# Reading the interface of a minibinder against an imm11 family protein

One arginine stood out at this site. It sat on a strand of the target, where the starting binder held it both through backbone hydrogen bonds and through a salt bridge. The target was an imm11 family protein from Alloalcanivorax xenomutans, possibly a single domain of it, and the binder was a 78-residue miniprotein.

Here was the target: MTERQYFELDSDMSLAAKPWYIWVNEDEMTEKWVPTRELPFGGLDVSVPLIMKFDKKKPIKSLRDAYIVHPSMWMVNGRLRELLESIDPEAFVFASIDMDYSNFDEPGPQFWLCDLVRFLDCVDEERSTIKCQEGIPMKNYIRLIDVEMKPEIIGDAHAFRLTHSPLIQIVDDVLVDALKKEKIRAFSFKPIKRQN

And here was the starting design: MSKKAKKIVELINNAPEAPNLKAKQTSKGIKITVKEGEREITYILTIPALVWVITKYIKDDDLLLELIDIIFFGEDDE

Predicted complex (target, then binder):
Amino acid sequence: MTERQYFELDSDMSLAAKPWYIWVNEDEMTEKWVPTRELPFGGLDVSVPLIMKFDKKKPIKSLRDAYIVHPSMWMVNGRLRELLESIDPEAFVFASIDMDYSNFDEPGPQFWLCDLVRFLDCVDEERSTIKCQEGIPMKNYIRLIDVEMKPEIIGDAHAFRLTHSPLIQIVDDVLVDALKKEKIRAFSFKPIKRQN
Amino acid sequence: MSKKAKKIVELINNAPEAPNLKAKQTSKGIKITVKEGEREITYILTIPALVWVITKYIKDDDLLLELIDIIFFGEDDE
């Protein structure tokens, strides 16, 4: 039985100079928002759709499949949403975005706000090299140096956040391979085990 | 705003160990701006939630632990 590999999922910021979104109604939507890790979408009221546009006109094909949004949420296009739902349908929730393409010569892709809502306490602290802070009102993993997971806690999950470091998003090699096969333009992947 | 929040903001803004971060007090909490490449990402956070963001983006352990100490054990307003 081959053990799965795990990666930290982050935004690939090497794509500088590509168009980036403007969150048109950000001030209105965030006026009373206090982000929390206890609610989907950080507790943002998504009953009002986000209004997004891009900061410069470029060919539609130059757009990324996902863009990072506060606090480690994503706006994702349709093909990425379908891929995520096909691989791990319980890990992600989605909310409406109204895209403003009035400055483009053609219609652009639809996007959704996407949040990874599965939290797992799955780090094998005895077999891992981590720096963990205790003695505060919470347990906090401040550094993940060389991480072993507890597969019995992960089960069939392909994506999850860590309970004791909830802005860290973990994906397995099954999801990474699918993202690469579909040439999804959005993400960087950092292995959680130390490379030799 | 609070004395604790002012200290956190000053430490972040003046630390050469976190050149990609800027902080500001607001009426709604502490605003953190993270520079990644050509783009900036902005958070407005309660003080406890700040722990998660600084842990993610501050690579210097001494600075990080100093900030965490202020967050949880720093002086409140007088």

No affinity was measured; every structure and outcome you will meet was computed.

That arginine was R143. Nearby, the binder's second and third helices lay against the target's loop from I136 to N140, while its third strand ran past target H70 and P71. Each step made substitutions in the best design so far, which I'll call the reference. They came in pairs, so keep in mind that an outcome belongs to both.

## 1. E38D/L65I

With E38D/L65I, the predicted association with the target seemed to hold. Binder E38 had rested on target A16 and hydrogen-bonded to the backbone of A17; the shorter aspartate kept neither contact. In the third helix, I65 left target I142 and only grazed Q133. Those contacts were apparently dispensable, and the starting design remained the reference.

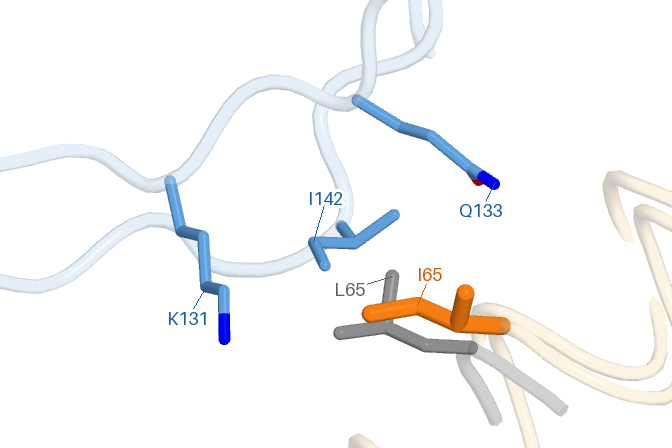
L65I is shown with target K131, Q133 and I142, with the old side chain gray, the new one orange and the target blue, as in all the close-ups. These views use one predicted model apiece and draw its polar contacts as dashes; only those that persist from model to model count as bonds in the text.

## 2. E36V/W52I

Basically, E36V/W52I pushed predicted binding downward. Binder E36, in the second strand, had touched target M13, and W52, in the second helix, had spread across R37, M138, N140, P166 and L167. The variant could not be placed reliably and was dropped. An isoleucine may simply have been too small to replace that broad ring.

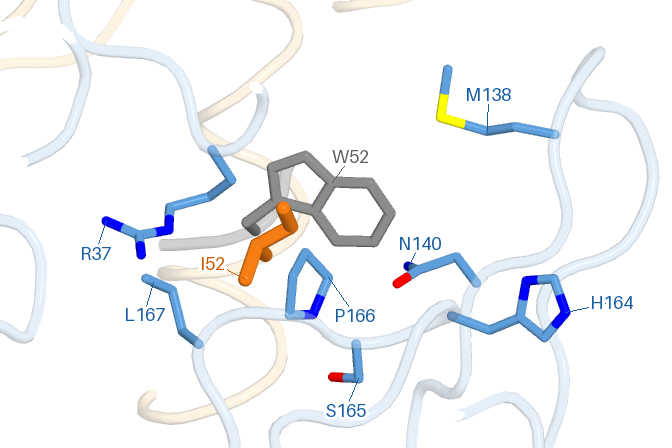
W52I is shown with target R37, M138, N140, P166 and L167.

## 3. R39E/W52L

Of the two, the reference and the R39E/W52L variant, the better predicted binder was the reference, by far. Again the docking was too uncertain to give new contacts. Binder R39, in the third strand, had lain against target M13 and W20 and paired with D55. Reversing its charge could have brought repulsion, but the ring at 52 was gone too.

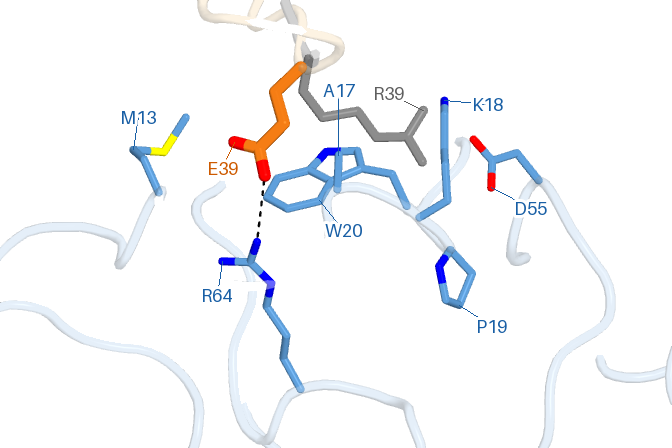
R39E is shown with target M13, W20 and D55.

## 4. P48E/K56Y

Put simply, P48E/K56Y made this binder stick more tightly in the prediction. Both positions lay in the second helix, and 48 had no lasting target contact before or after. At 56, the binder traded a salt bridge with target D10 for a ring against P71, L167 and I168, while V51 gained target M138. Covering that nonpolar patch plausibly explained the gain, although glutamate may also have suited the helix better than proline. This became the reference.

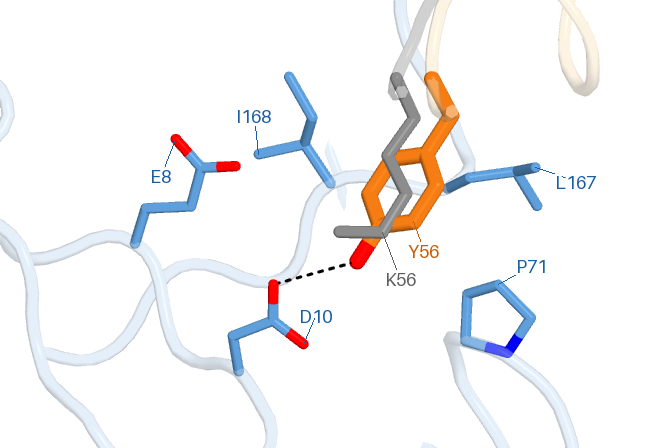
K56Y is shown with target D10, P71, L167 and I168.

## 5. E36P/D60S

With E36P/D60S, the modelled association seemed unchanged. Proline removed a negative charge that had sat near target D10, and it just brushed M13. Binder loop position 60 only skimmed target R143, as aspartate or as serine. Easing the apparent repulsion brought no net benefit, so the reference stayed.

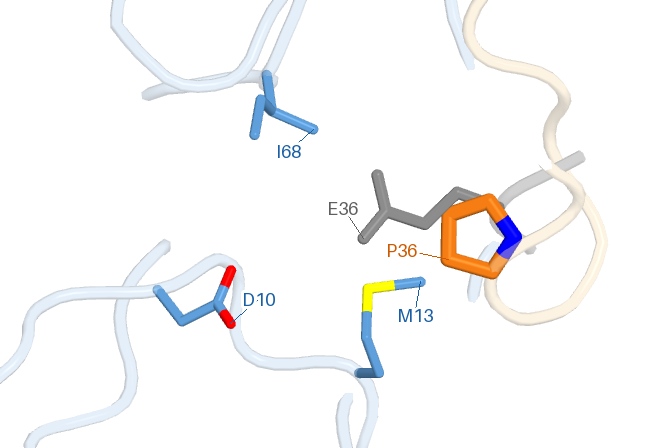
E36P is shown with target D10, M13 and I68.

## 6. D61Y/L65G

Basically, D61Y/L65G pushed predicted binding steeply downward. Binder D61, in the third helix, had formed salt bridges with target K131 and R143. Tyrosine lay against both, touched I142 and hydrogen-bonded to R143, but it could not balance their charge. Glycine at 65 gave up only faint contacts, yet may have loosened the helix. Either could have been costly, and neither was kept.

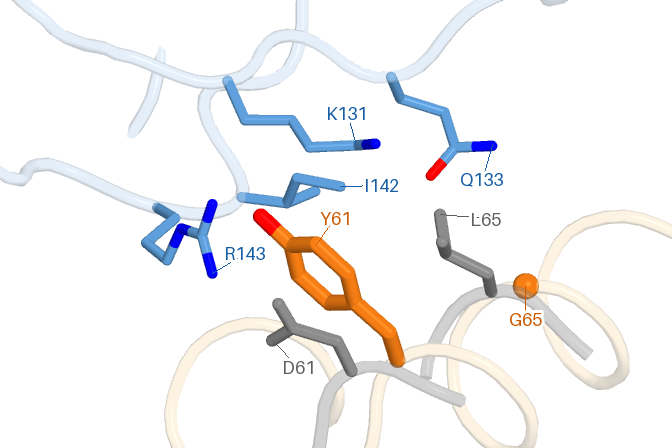
D61Y and L65G are shown with target K131, Q133, I142 and R143.

## 7. I41V/D60E

Between the reference and the I41V/D60E variant, neither was the better predicted binder. In the third strand, valine settled against target H70, which isoleucine had lately only grazed, and binder Y43 picked up target P35. E60 stayed at the fringe of R143. These conservative substitutions left the reference in place.

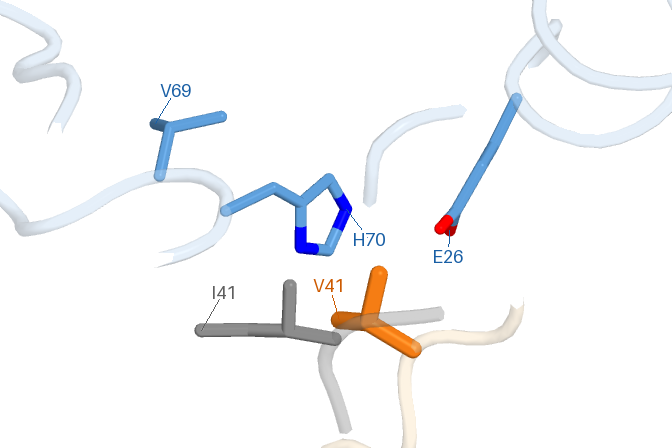
I41V is shown with target E26, V69 and H70.

## 8. D60N/L64I

Put simply, D60N/L64I was predicted to leave the binder sticking just as before. Isoleucine at 64, in the third helix, met target I142 as leucine had. N60 drifted clear of R143, suggesting that a charge at 60 mattered little. The reference did not change.

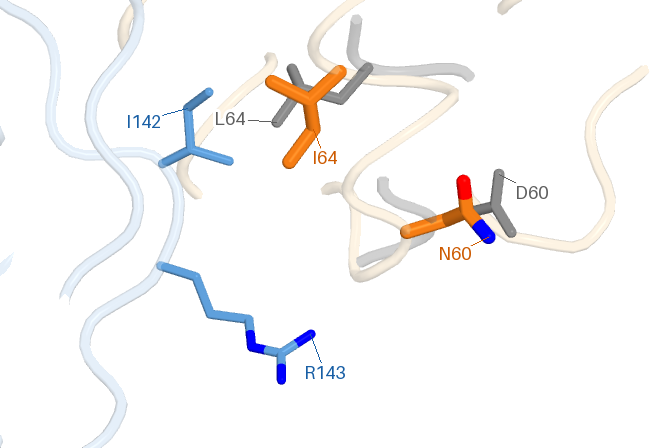
L64I and D60N are shown with target I142 and R143.

## 9. E38Q/W52Y

With E38Q/W52Y, the predicted association seemed to improve. Glutamine stayed on target A17 but lost a salt bridge with K18. Tyrosine left target R37, kept M138 and P166, reached N140 and H164, and hydrogen-bonded to the backbone of K139. Binder E48 also came against target M138. Notice what tyrosine offered: a ring for the nonpolar surface and a hydroxyl for the backbone, a likely source of the gain. Both substitutions entered the reference.

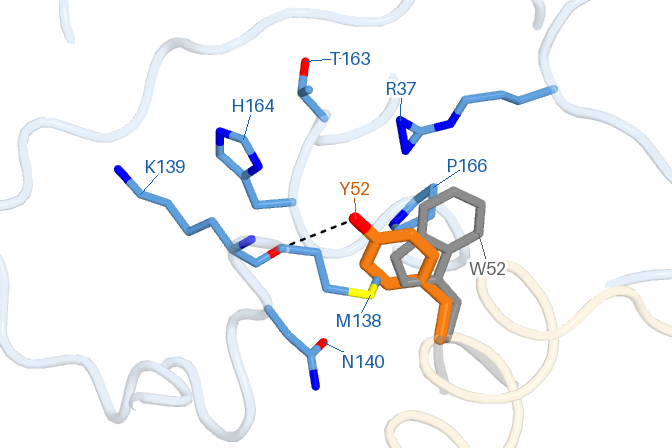
W52Y is shown with target M138, K139, N140, H164 and P166.

## 10. R39Y/I68T

Basically, R39Y/I68T pushed computed binding downward. Y39 kept target W20 and added A17, including a hydrogen bond to its backbone. In the third helix, binder T68 hydrogen-bonded to target Q133 but lost the contact isoleucine had made with I136. The new polar bonds perhaps failed to repay that hydrophobic loss, and the pair was discarded.

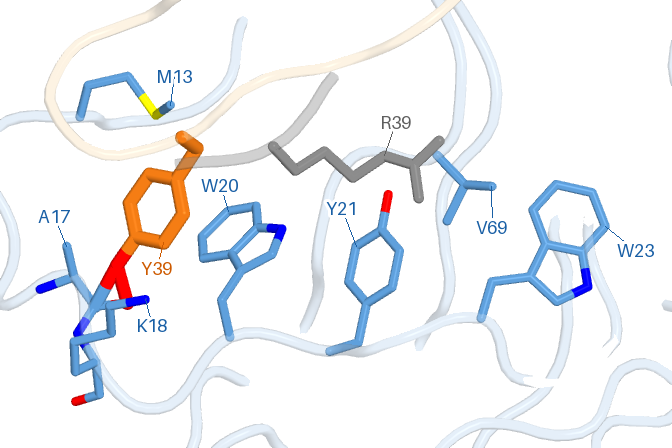
R39Y is shown with target A17, K18 and W20.

## 11. R39S/T42L

Of the reference and the R39S/T42L variant, neither was expected to bind better. Serine let go of target W20, and its third-strand neighbour L42 lost threonine's faint contact with H70. By this point, the arginine at binder position 39 seemed to be contributing little. The reference stood.

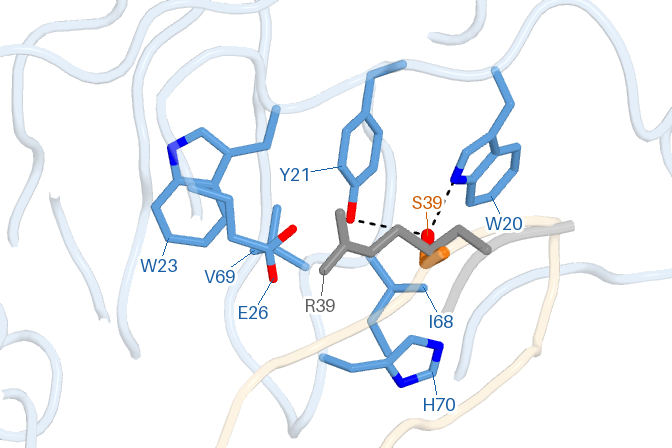
R39S is shown with target W20, I68, V69 and H70.

## 12. Y52L/F72I

Put simply, Y52L/F72I made the binder stick far less tightly in the model. Leucine touched only target P166 and L167, losing M138, N140, H164 and the hydrogen bond to K139. In the third helix, binder F72 had covered target I136, P137 and M138; isoleucine reached I136 alone. Both rings had thus left the same loop, which probably needed their breadth. The variant was set aside.

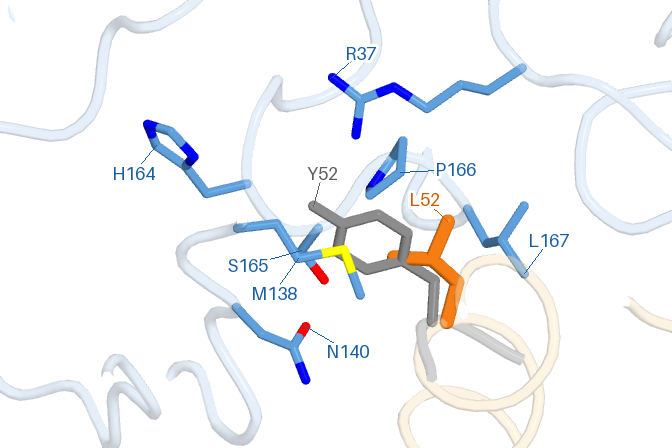
Y52L is shown with target M138, N140, H164, P166 and L167.

## 13. R39M/Y43L

With R39M/Y43L, the predicted association seemed to improve greatly. Methionine turned from target W20 to lie along I68, V69, H70 and P71. Further along the strand, L43 kept H70 and P71 and added W33. Binder V34 also gained target P71, and binder I44 gained target V34. Flexible nonpolar side chains apparently let the sheet fit this surface more closely, though I can't divide the credit. This became the reference.

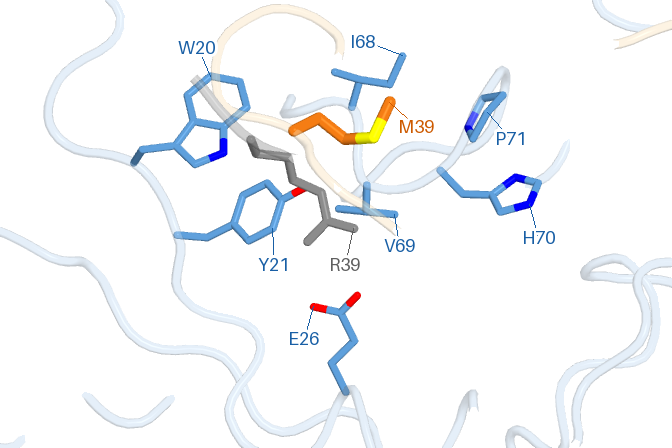
R39M is shown with target W20, I68, V69, H70 and P71.

## 14. Q38E/F73I

Basically, Q38E/F73I drove predicted binding far downward. Glutamate kept target A17 and W20 and restored the salt bridge with K18. In the third helix, I73 lost phenylalanine's hold on target I136, and binder Y52 slipped off target M138 and H164. Since an acid at 38 had been tolerated earlier, I suspect the missing ring, but nothing isolated it. The reference was retained.

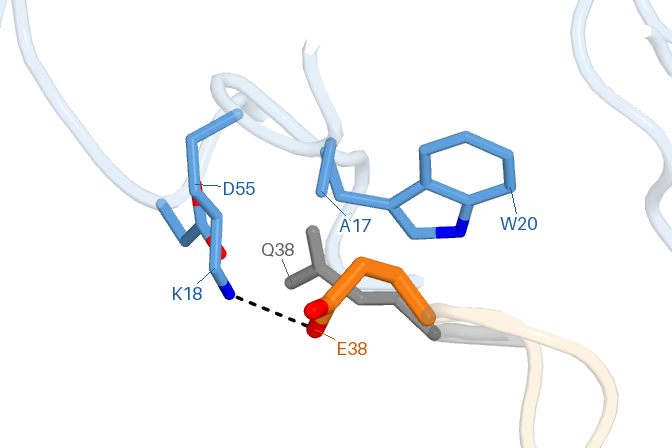
Q38E is shown with target A17, K18 and W20.

## 15. V34Q/L65M

Between the reference and the V34Q/L65M variant, the better modelled binder was the reference, by a wide margin, so it stayed. In the binder's second strand, glutamine lost valine's contact with target P71, and M39 came away from target V69 and P71. M65 grazed target Q133 and I142 just as leucine had. That pointed toward the polar residue at 34 unsettling the hydrophobic cluster.

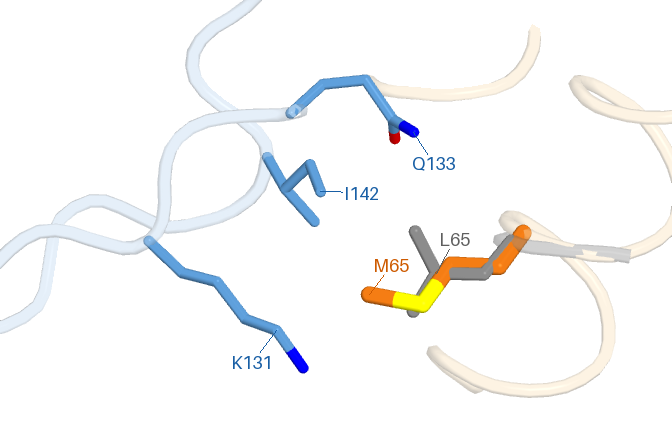
L65M is shown with target K131, Q133 and I142.

## 16. V51A/F72W

Put simply, V51A/F72W was predicted to make the binder stick much less tightly. Alanine, in the second helix, no longer reached target M138. W72 covered the same I136, P137 and M138 as phenylalanine, while binder V34 and M39 lost target P71 and V69, respectively. A gap at 51 or crowding at 72 might have shifted the binder; the contacts did not settle which. Neither substitution was kept.

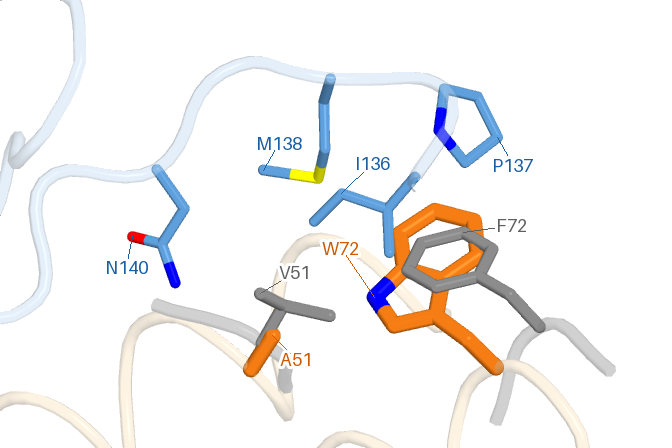
F72W and V51A are shown with target I136, P137, M138 and N140.

## What this target wanted

The best design came from step 13. It carried E38Q/R39M/Y43L/P48E/W52Y/K56Y and was predicted to bind far better than the start, with a confidently modelled interface.

Here was its sequence: MSKKAKKIVELINNAPEAPNLKAKQTSKGIKITVKEGQMEITLILTIEALVYVITYYIKDDDLLLELIDIIFFGEDDE

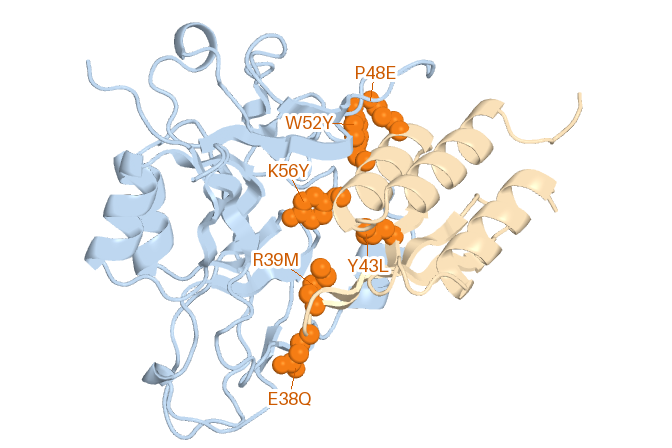
The final complex is shown with the target pale blue, the binder pale orange and the side chains that differ from the start as orange spheres.

So what did the predictions favor? First, they favored broad cover for the target loop around I136 and M138: tyrosine at binder position 52, able to bond to the K139 backbone, phenylalanines at 72 and 73, and nonpolar V51 and I68. Every variant that replaced one of those rings with leucine or isoleucine fared worse, and the pair that enlarged 72 did too.

Second, they favored hydrophobic side chains around target H70 and P71, supplied by binder V34, M39 and L43, with Y56 lying against target L167 and I168. Third, they favored keeping an acid at binder position 61 between target K131 and R143, with the backbone of binder residues 55, 58 and 59 still holding that arginine.

Position 60 tolerated several polar residues, and conservative substitutions at 41 and 64 passed unnoticed. The things to avoid, as far as paired substitutions could tell, were polar residues at binder positions 34 and 68, glycine within the third helix, and giving up hydrophobic contact for an extra hydrogen bond or salt bridge at the rim.